A nanobody against a DUF559 domain-containing protein from Myxococcia

The surface we are looking at is a helix near the C-terminus of the target, the strand beside it and the short tail that follows. It mixes hydrophobic side chains with polar and charged ones, and it belongs to a DUF559 domain-containing protein from Myxococcia. Our binder is a nanobody of 121 residues. All the structures are computed, and every effect on binding comes from a calculation on the interface, not from an experiment.

Here is the target: MKRKRVKPILRQRAAELRKNETSTEIVLWKYLRKKRMCGLTFRRQHPIGDFIVDFYCPKIGLVIELDGLVHKTQQERDVERSRLLQAIGCTIIRFENHLVFEQLDLVLGNIRTVCLALSSKG

And here is the starting nanobody: QVQLQESGGGLVQPGGSLRLSCAASGRTFSNNAMSWFRQAPGKEREFVATAAGIVVNTFYADSVQGRFTVSRDNAKNTVYLQMNSLKPEDTAVYYCAISGAGGPPYLYDYWGQGTQVTVSS

Here is the predicted structure of the unmutated complex.
Amino acid sequence: MKRKRVKPILRQRAAELRKNETSTEIVLWKYLRKKRMCGLTFRRQHPIGDFIVDFYCPKIGLVIELDGLVHKTQQERDVERSRLLQAIGCTIIRFENHLVFEQLDLVLGNIRTVCLALSSKG
Amino acid sequence: QVQLQESGGGLVQPGGSLRLSCAASGRTFSNNAMSWFRQAPGKEREFVATAAGIVVNTFYADSVQGRFTVSRDNAKNTVYLQMNSLKPEDTAVYYCAISGAGGPPYLYDYWGQGTQVTVSS
Repeated sequence: MKRKRVKPILRQRAAELRKNETSTEIVLWKYLRKKRMCGLTFRRQHPIGDFIVDFYCPKIGLVIELDGLVHKTQQERDVERSRLLQAIGCTIIRFENHLVFEQLDLVLGNIRTVCLALSSKG
Repeated sequence: QVQLQESGGGLVQPGGSLRLSCAASGRTFSNNAMSWFRQAPGKEREFVATAAGIVVNTFYADSVQGRFTVSRDNAKNTVYLQMNSLKPEDTAVYYCAISGAGGPPYLYDYWGQGTQVTVSS
């Protein structure tokens, strides 16, 4: 009895979705790793308090998050998460995943501008 | 061809206010970071404020935090700097700068010619 045929298809689709999210992270990581962004150290999937964030720069307290589709419910959760991270002393910025592919240079320019601004605080 | 034109500078007494404008022409900069810098005589150019563009965050140098406010009007392709509670140490030439679409080695591709702000009694 092949009662789990749909199960293998669902596993394949879940793996493809994780691969797509990994691809976006891999693209951005190429520019953040090895101190390539303003000479700052970034870490991936880093725990801060009760959260695991996509990218984190400890020196300036910067959190960068890559979000999937923009929905009203997702926006409300993102605002709450940002407030909680800010209460711990972090600055959080968010980019929709499609911008990483469609407007990479502008995403990088925004990140660089934020890094320099936060570094000037001292 | 891209051009940035600052305006709104002048002479003001300590405690006064000024509003600087920087109008961009040649292309639209809706998602580009727009920033203000200043340079006092005999000093290096220093960061003042930025409106980051894609992200809605604004950032300020410590020396101006709480006194200056950066804002933008994308329909007018313009960035503003509201300067309140001005001090003599704010005296400088103020420049606007816009980050282009360039990669990591080129942070700001476009610069204005500057507008003088003088805070003196």

Residues are numbered sequentially along each chain, not by an antibody scheme. At the start, the binder's CDR1 meets Gln103, Leu106, Asn110 and Thr113 of the target. CDR2 spans the strand and the helix, CDR3 reaches target Arg112 and Leu116, and the framework touches target Ala117 and Lys121. Each round makes one or two substitutions in the best design so far, which we will call the template.

Round one changes Asn31 to Gly in CDR1, and this is predicted to be beneficial for binding. The asparagine makes two hydrogen bonds, one to target Gln103 and one through the backbone to target Asn110. Glycine keeps only the second. Losing a bond does not explain a gain, though glycine's freedom may let the loop settle more comfortably. Gly31 goes into the template.

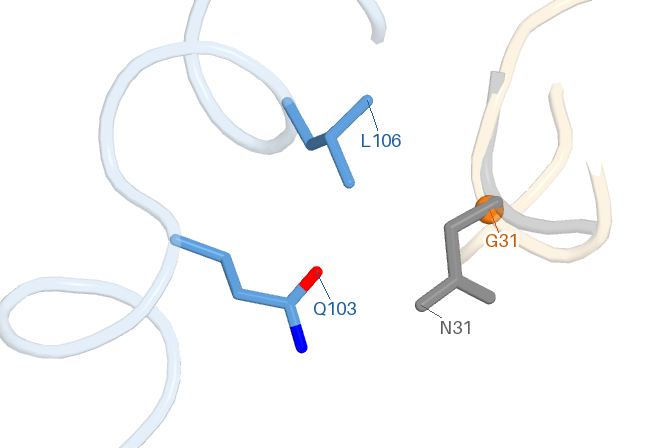
Binder Asn31 to Gly near target Gln103 and Leu106, with the old side chain in gray, the new one in orange and the target's residues in blue. Dashes in these pictures mark polar contacts in a single prediction; some don't hold up in repeat predictions, and the text doesn't count them.

In round two, changing Gly53 to Thr in CDR2 sharply decreases the predicted affinity. The glycine only grazes target Asn110, yet with threonine the nanobody can no longer be placed reliably on the target. Perhaps there is no room for a side chain, or the loop needs a backbone shape that favors glycine. We keep Gly53.

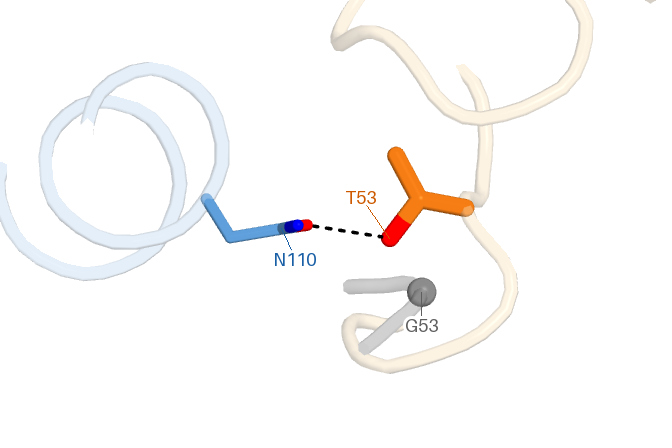
Binder Gly53 to Thr beside target Asn110.

Round three takes Val55 to Ile and Asn57 to His, both in CDR2, and the complex is predicted to form less readily. Isoleucine rests on target Ile93 and Phe95 as valine does, but loses the backbone hydrogen bond to target Asn110, while binder Gly53 picks one up. Histidine preserves asparagine's bond to the backbone of target Ile92. The larger residues may fit the strand less well, but we cannot say which is responsible, and neither is kept.

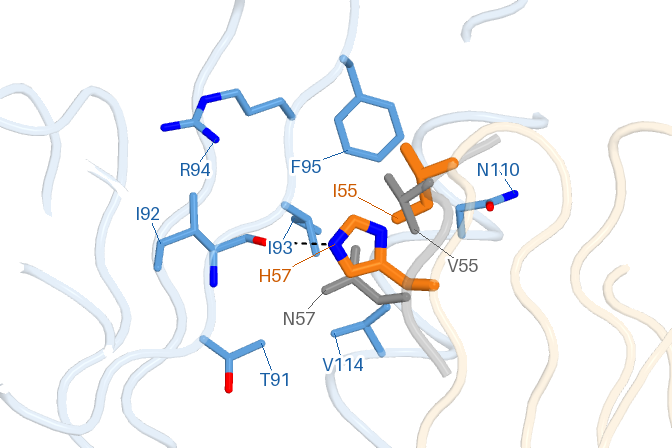
Binder Val55 to Ile and Asn57 to His, shown with the target strand from Thr91 to Phe95, Asn110 and Val114.

For round four, Gly53 to Tyr with Ile54 to Val, the predicted outcome against the template is a large loss. In the template, Ile54 lies against target Phe95, Leu106, Val107 and Asn110, and its backbone bonds to Asn110. The variant has no dependable binding geometry, so there are no new contacts to read. Round two makes the replacement of Gly53 a natural suspect, although the shorter valine could contribute. Both are dropped.

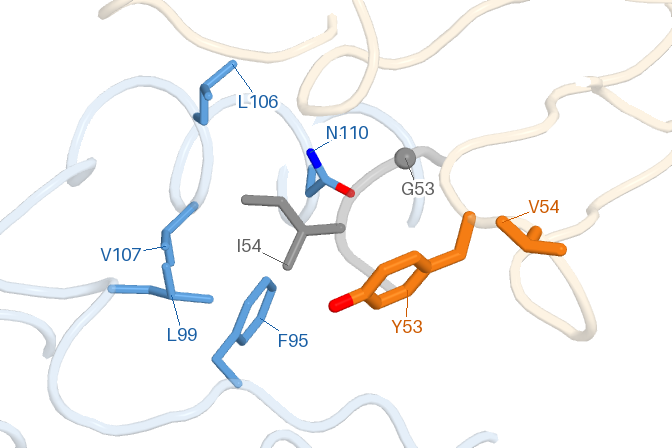
Binder Gly53 to Tyr and Ile54 to Val, laid onto the template's pose near target Phe95, Leu106, Val107 and Asn110.

Round five moves to CDR3, where Leu107 to Tyr is predicted to be neutral for binding. Leucine touches Arg112, Thr113 and Leu116 on the target helix, and tyrosine keeps the first and last of these. The ring appears to offer nothing beyond what leucine provides, so leucine stays.

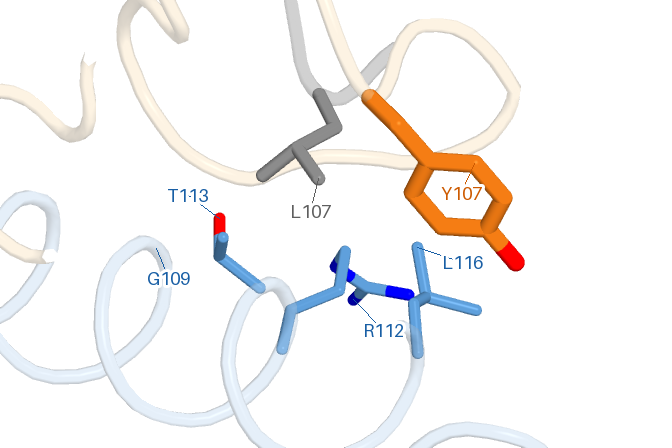
Binder Leu107 to Tyr with target Gly109, Arg112, Thr113 and Leu116.

In round six, Ile54 to Leu in CDR2 and Ala101 to Gly in CDR3 together increase the predicted affinity. Leucine keeps isoleucine's four partners and the backbone bond to target Asn110. Ala101 just brushes target Asp105, while glycine also lightly touches Leu106 and Gly109. Elsewhere, binder Asn57 now leans on target Ile93, and Val55 loses its backbone bond to Asn110. Leucine's branching may suit the hydrophobic patch, or glycine may let CDR3 lie closer to the helix. We cannot divide the credit, and both join the template.

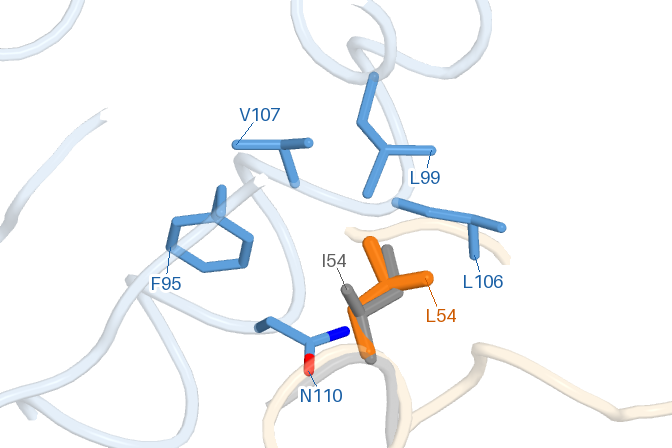
Binder Ile54 to Leu among target Phe95, Leu99, Leu106, Val107 and Asn110.

Round seven brings Thr50 to Leu and Val55 to Trp in CDR2, and the complex is expected to form less readily. Both residues gain a partner on the target: leucine adds Val114 to Thr113, and tryptophan adds Asn110 to Ile93 and Phe95. But binder Asn57 loses its hold on target Ile92 and Ile93, and a backbone bond to target Asn110 passes from Ala52 to Gly53. The added bulk plausibly nudges CDR2 out of position. The template is unchanged.

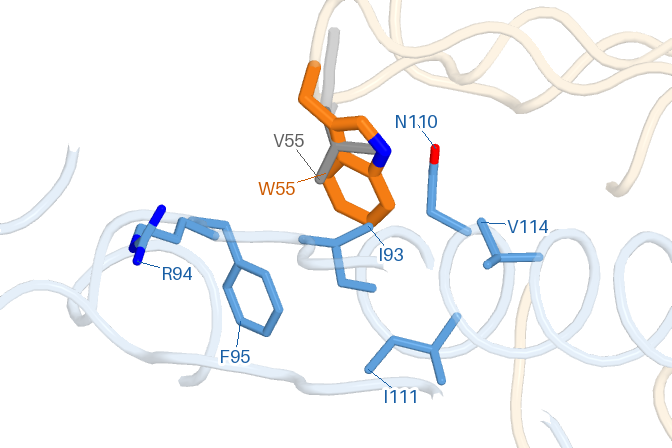
Binder Val55 to Trp near target Ile93, Phe95, Asn110 and Val114.

Round eight pairs Gly31 to Asn in CDR1 with Ala52 to Leu in CDR2, and the computed result is a wash. Asparagine restores the hydrogen bond to target Gln103. Leucine rests on target Asn110, Thr113 and Val114, but alanine's backbone bond to Asn110 is lost. Binder Gly53 makes one instead, and Val55 comes away from target Ile93. Since this reverses round one, Leu52 might be offsetting a cost at position 31, but it is not tested alone. Neither is carried forward.

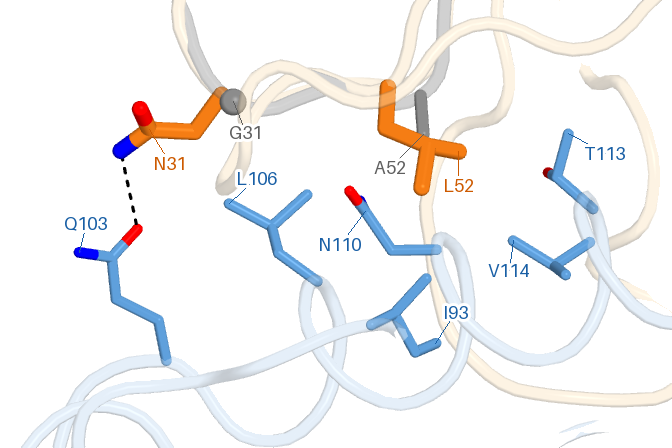
Binder Gly31 to Asn and Ala52 to Leu, shown with target Ile93, Gln103, Leu106, Asn110, Thr113 and Val114.

In round nine, Gly31 to Ser in CDR1 with Phe59 to Tyr in CDR2 is predicted to be strongly detrimental to binding. Serine keeps the backbone bond to target Asn110, and tyrosine has the same target neighbors as phenylalanine: Thr91, Val114, Ala117 and Leu118. As in round seven, though, Asn57 lets go of the strand, and Ala52 yields its Asn110 bond to Gly53. A hydroxyl may sit poorly in this largely hydrophobic spot, but serine could share the blame. We retain Gly31 and Phe59.

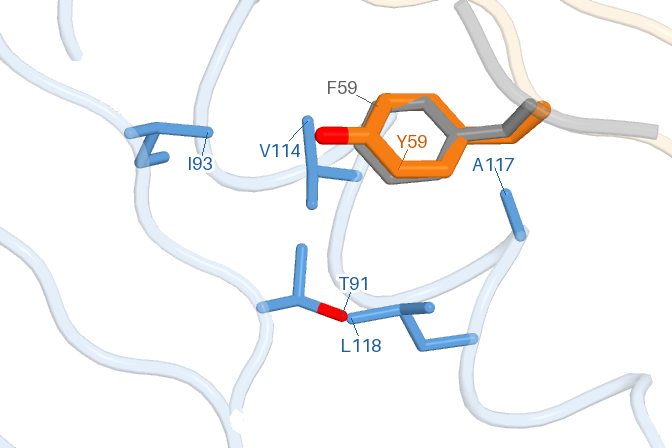
Binder Phe59 to Tyr with target Thr91, Ile93, Val114, Ala117 and Leu118.

Round ten changes Ser35 to Asn in CDR1 and Gly53 to Gln in CDR2, which greatly decreases the modelled affinity. The original residues make only glancing contact, with target Thr113 and Asn110 respectively, and the variant finds no trustworthy placement. Threonine, tyrosine and glutamine at position 53 have now all accompanied this result, which suggests a need for glycine and tells us little about Asn35. Both are set aside.

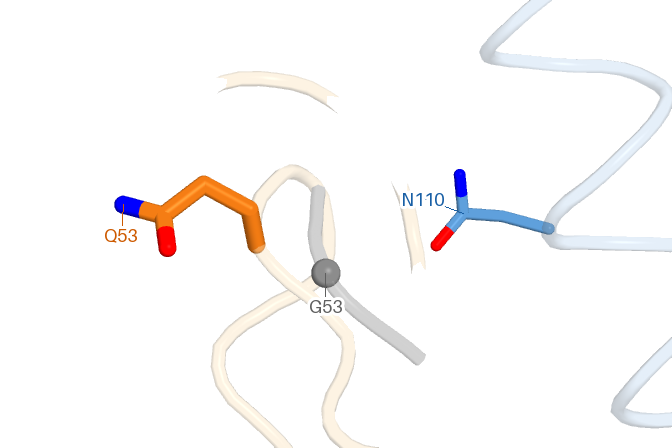
Binder Gly53 to Gln next to target Asn110.

With Leu107 to Pro in round eleven, the complex is predicted to form about as readily. Proline touches target Arg112 and Leu116, just as leucine does in the current template. This part of CDR3 seems to accept even a constrained backbone, but with nothing gained, leucine remains.

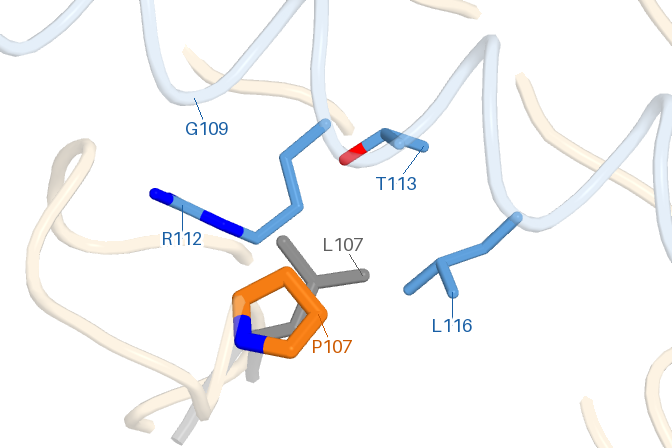
Binder Leu107 to Pro facing target Gly109, Arg112, Thr113 and Leu116.

For round twelve, Asn57 to Asp in CDR2 with Gly101 to Asn in CDR3, the predicted outcome is a loss. Asn57 bonds to the backbone of target Ile92 and leans on Ile93, whereas aspartate makes no lasting contact. That would make sense if the bond needs a side-chain donor, which asparagine and histidine have and aspartate lacks. Asn101 presses on target Asp105 but gives up glycine's light contacts with Leu106 and Gly109. Either change could matter, and neither is kept.

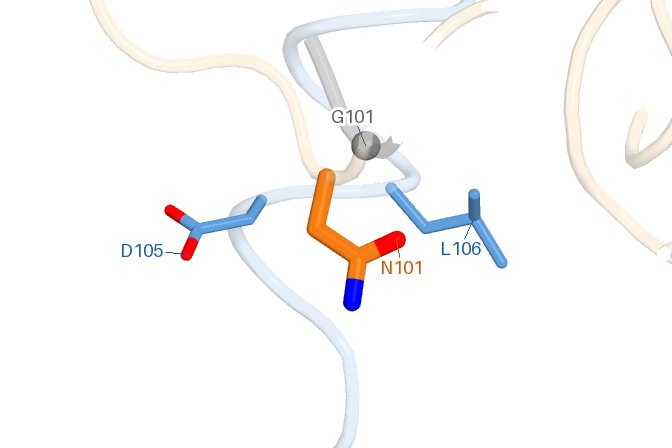
Binder Gly101 to Asn near target Asp105 and Leu106.

Round thirteen makes two substitutions in CDR3, Ser99 to Asp and Gly103 to Arg, and the pair is predicted to benefit binding. Neither original residue has a steady contact with the target. Asp99 now sits against target Gly109 and forms a salt bridge with Arg112. Arg103 forms another with target Asp105 and lies along the target's Tyr31, Leu104 and Leu108. Binder Phe47, in the framework, also reaches target Ser120. Matching opposite charges and covering more hydrophobic surface probably explain the gain, though we cannot separate the two substitutions. Both enter the template.

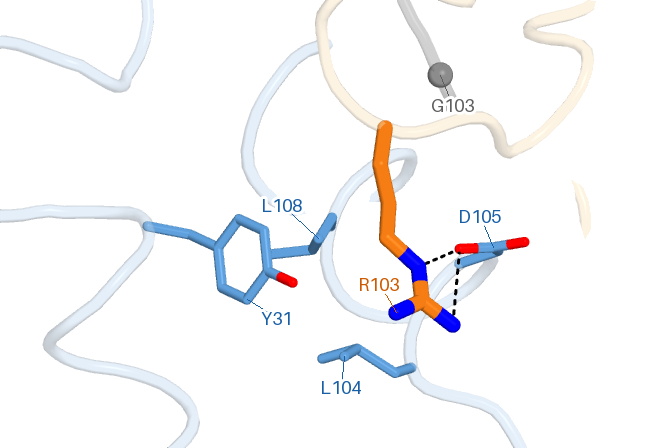
Binder Gly103 to Arg with target Tyr31, Leu104, Asp105 and Leu108.

In round fourteen, changing Val55 to Thr leaves the predicted affinity essentially unaltered. Threonine keeps the contact with target Phe95 and loses the one with Ile93. It is close to valine in size, while isoleucine and tryptophan both appeared in losing pairs, so compactness may matter more here than strict hydrophobicity. Valine stays.

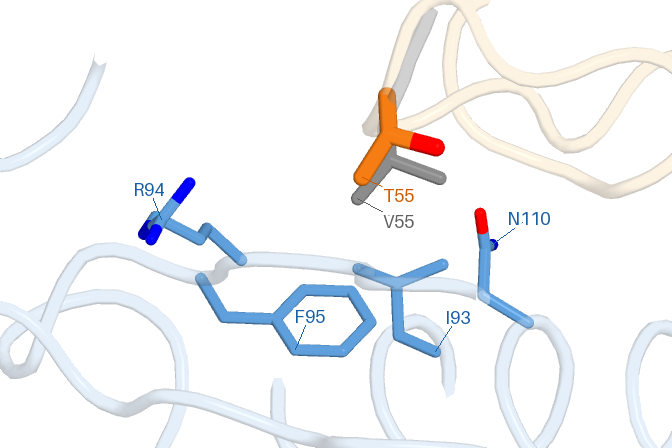
Binder Val55 to Thr beside target Ile93, Arg94, Phe95 and Asn110.

Round fifteen takes Leu107 to Gln, and the complex is expected to form about as readily. In this template leucine rests only on target Arg112, and glutamine does the same. Binder Gly101 gains a backbone hydrogen bond to Arg112, with no evident benefit. Position 107 appears undemanding, and we keep leucine.

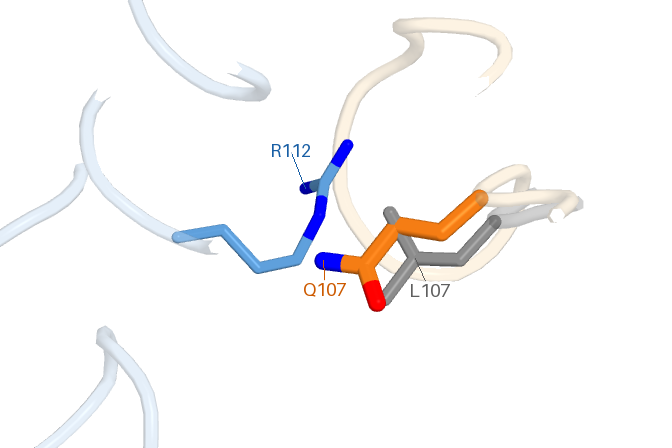
Binder Leu107 to Gln against target Arg112.

The best design is therefore the template from round thirteen, carrying Asn31 to Gly, Ile54 to Leu, Ser99 to Asp, Ala101 to Gly and Gly103 to Arg. It is predicted to bind far better than the starting nanobody, and its interface is modelled with confidence.

Here is its sequence: QVQLQESGGGLVQPGGSLRLSCAASGRTFSGNAMSWFRQAPGKEREFVATAAGLVVNTFYADSVQGRFTVSRDNAKNTVYLQMNSLKPEDTAVYYCAIDGGGRPPYLYDYWGQGTQVTVSS

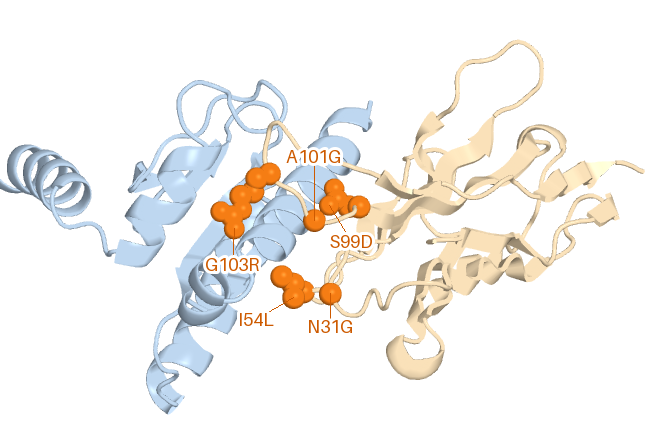
The whole final complex, with the target in pale blue, the binder in pale orange and the side chains that differ from the start as orange spheres.

So what does this target want? The predictions favor a binder that surrounds target Asn110 with backbone hydrogen bonds, here from Gly31, Ala52 and Leu54. They favor hydrophobic side chains on the helix and strand: Leu54 against target Phe95, Leu106 and Val107, a compact residue at 55, and Phe59 against target Val114, Ala117 and Leu118. Binder position 57 seems to need a donor for the backbone of target Ile92. In CDR3, the favored arrangement is an acid at 99 facing target Arg112, glycine at 101, and an arginine at 103 facing target Asp105. The framework completes the interface, with Phe47 on target Ala117 and Ser120, and Asp62 paired with target Lys121. Binder position 107 tolerates varied side chains.

Above all, the predictions argue against replacing the binder's Gly53. More tentatively, because these changes come in pairs, they discourage extra bulk at 50 and 55, aspartate at 57 and a hydroxyl on the ring at 59.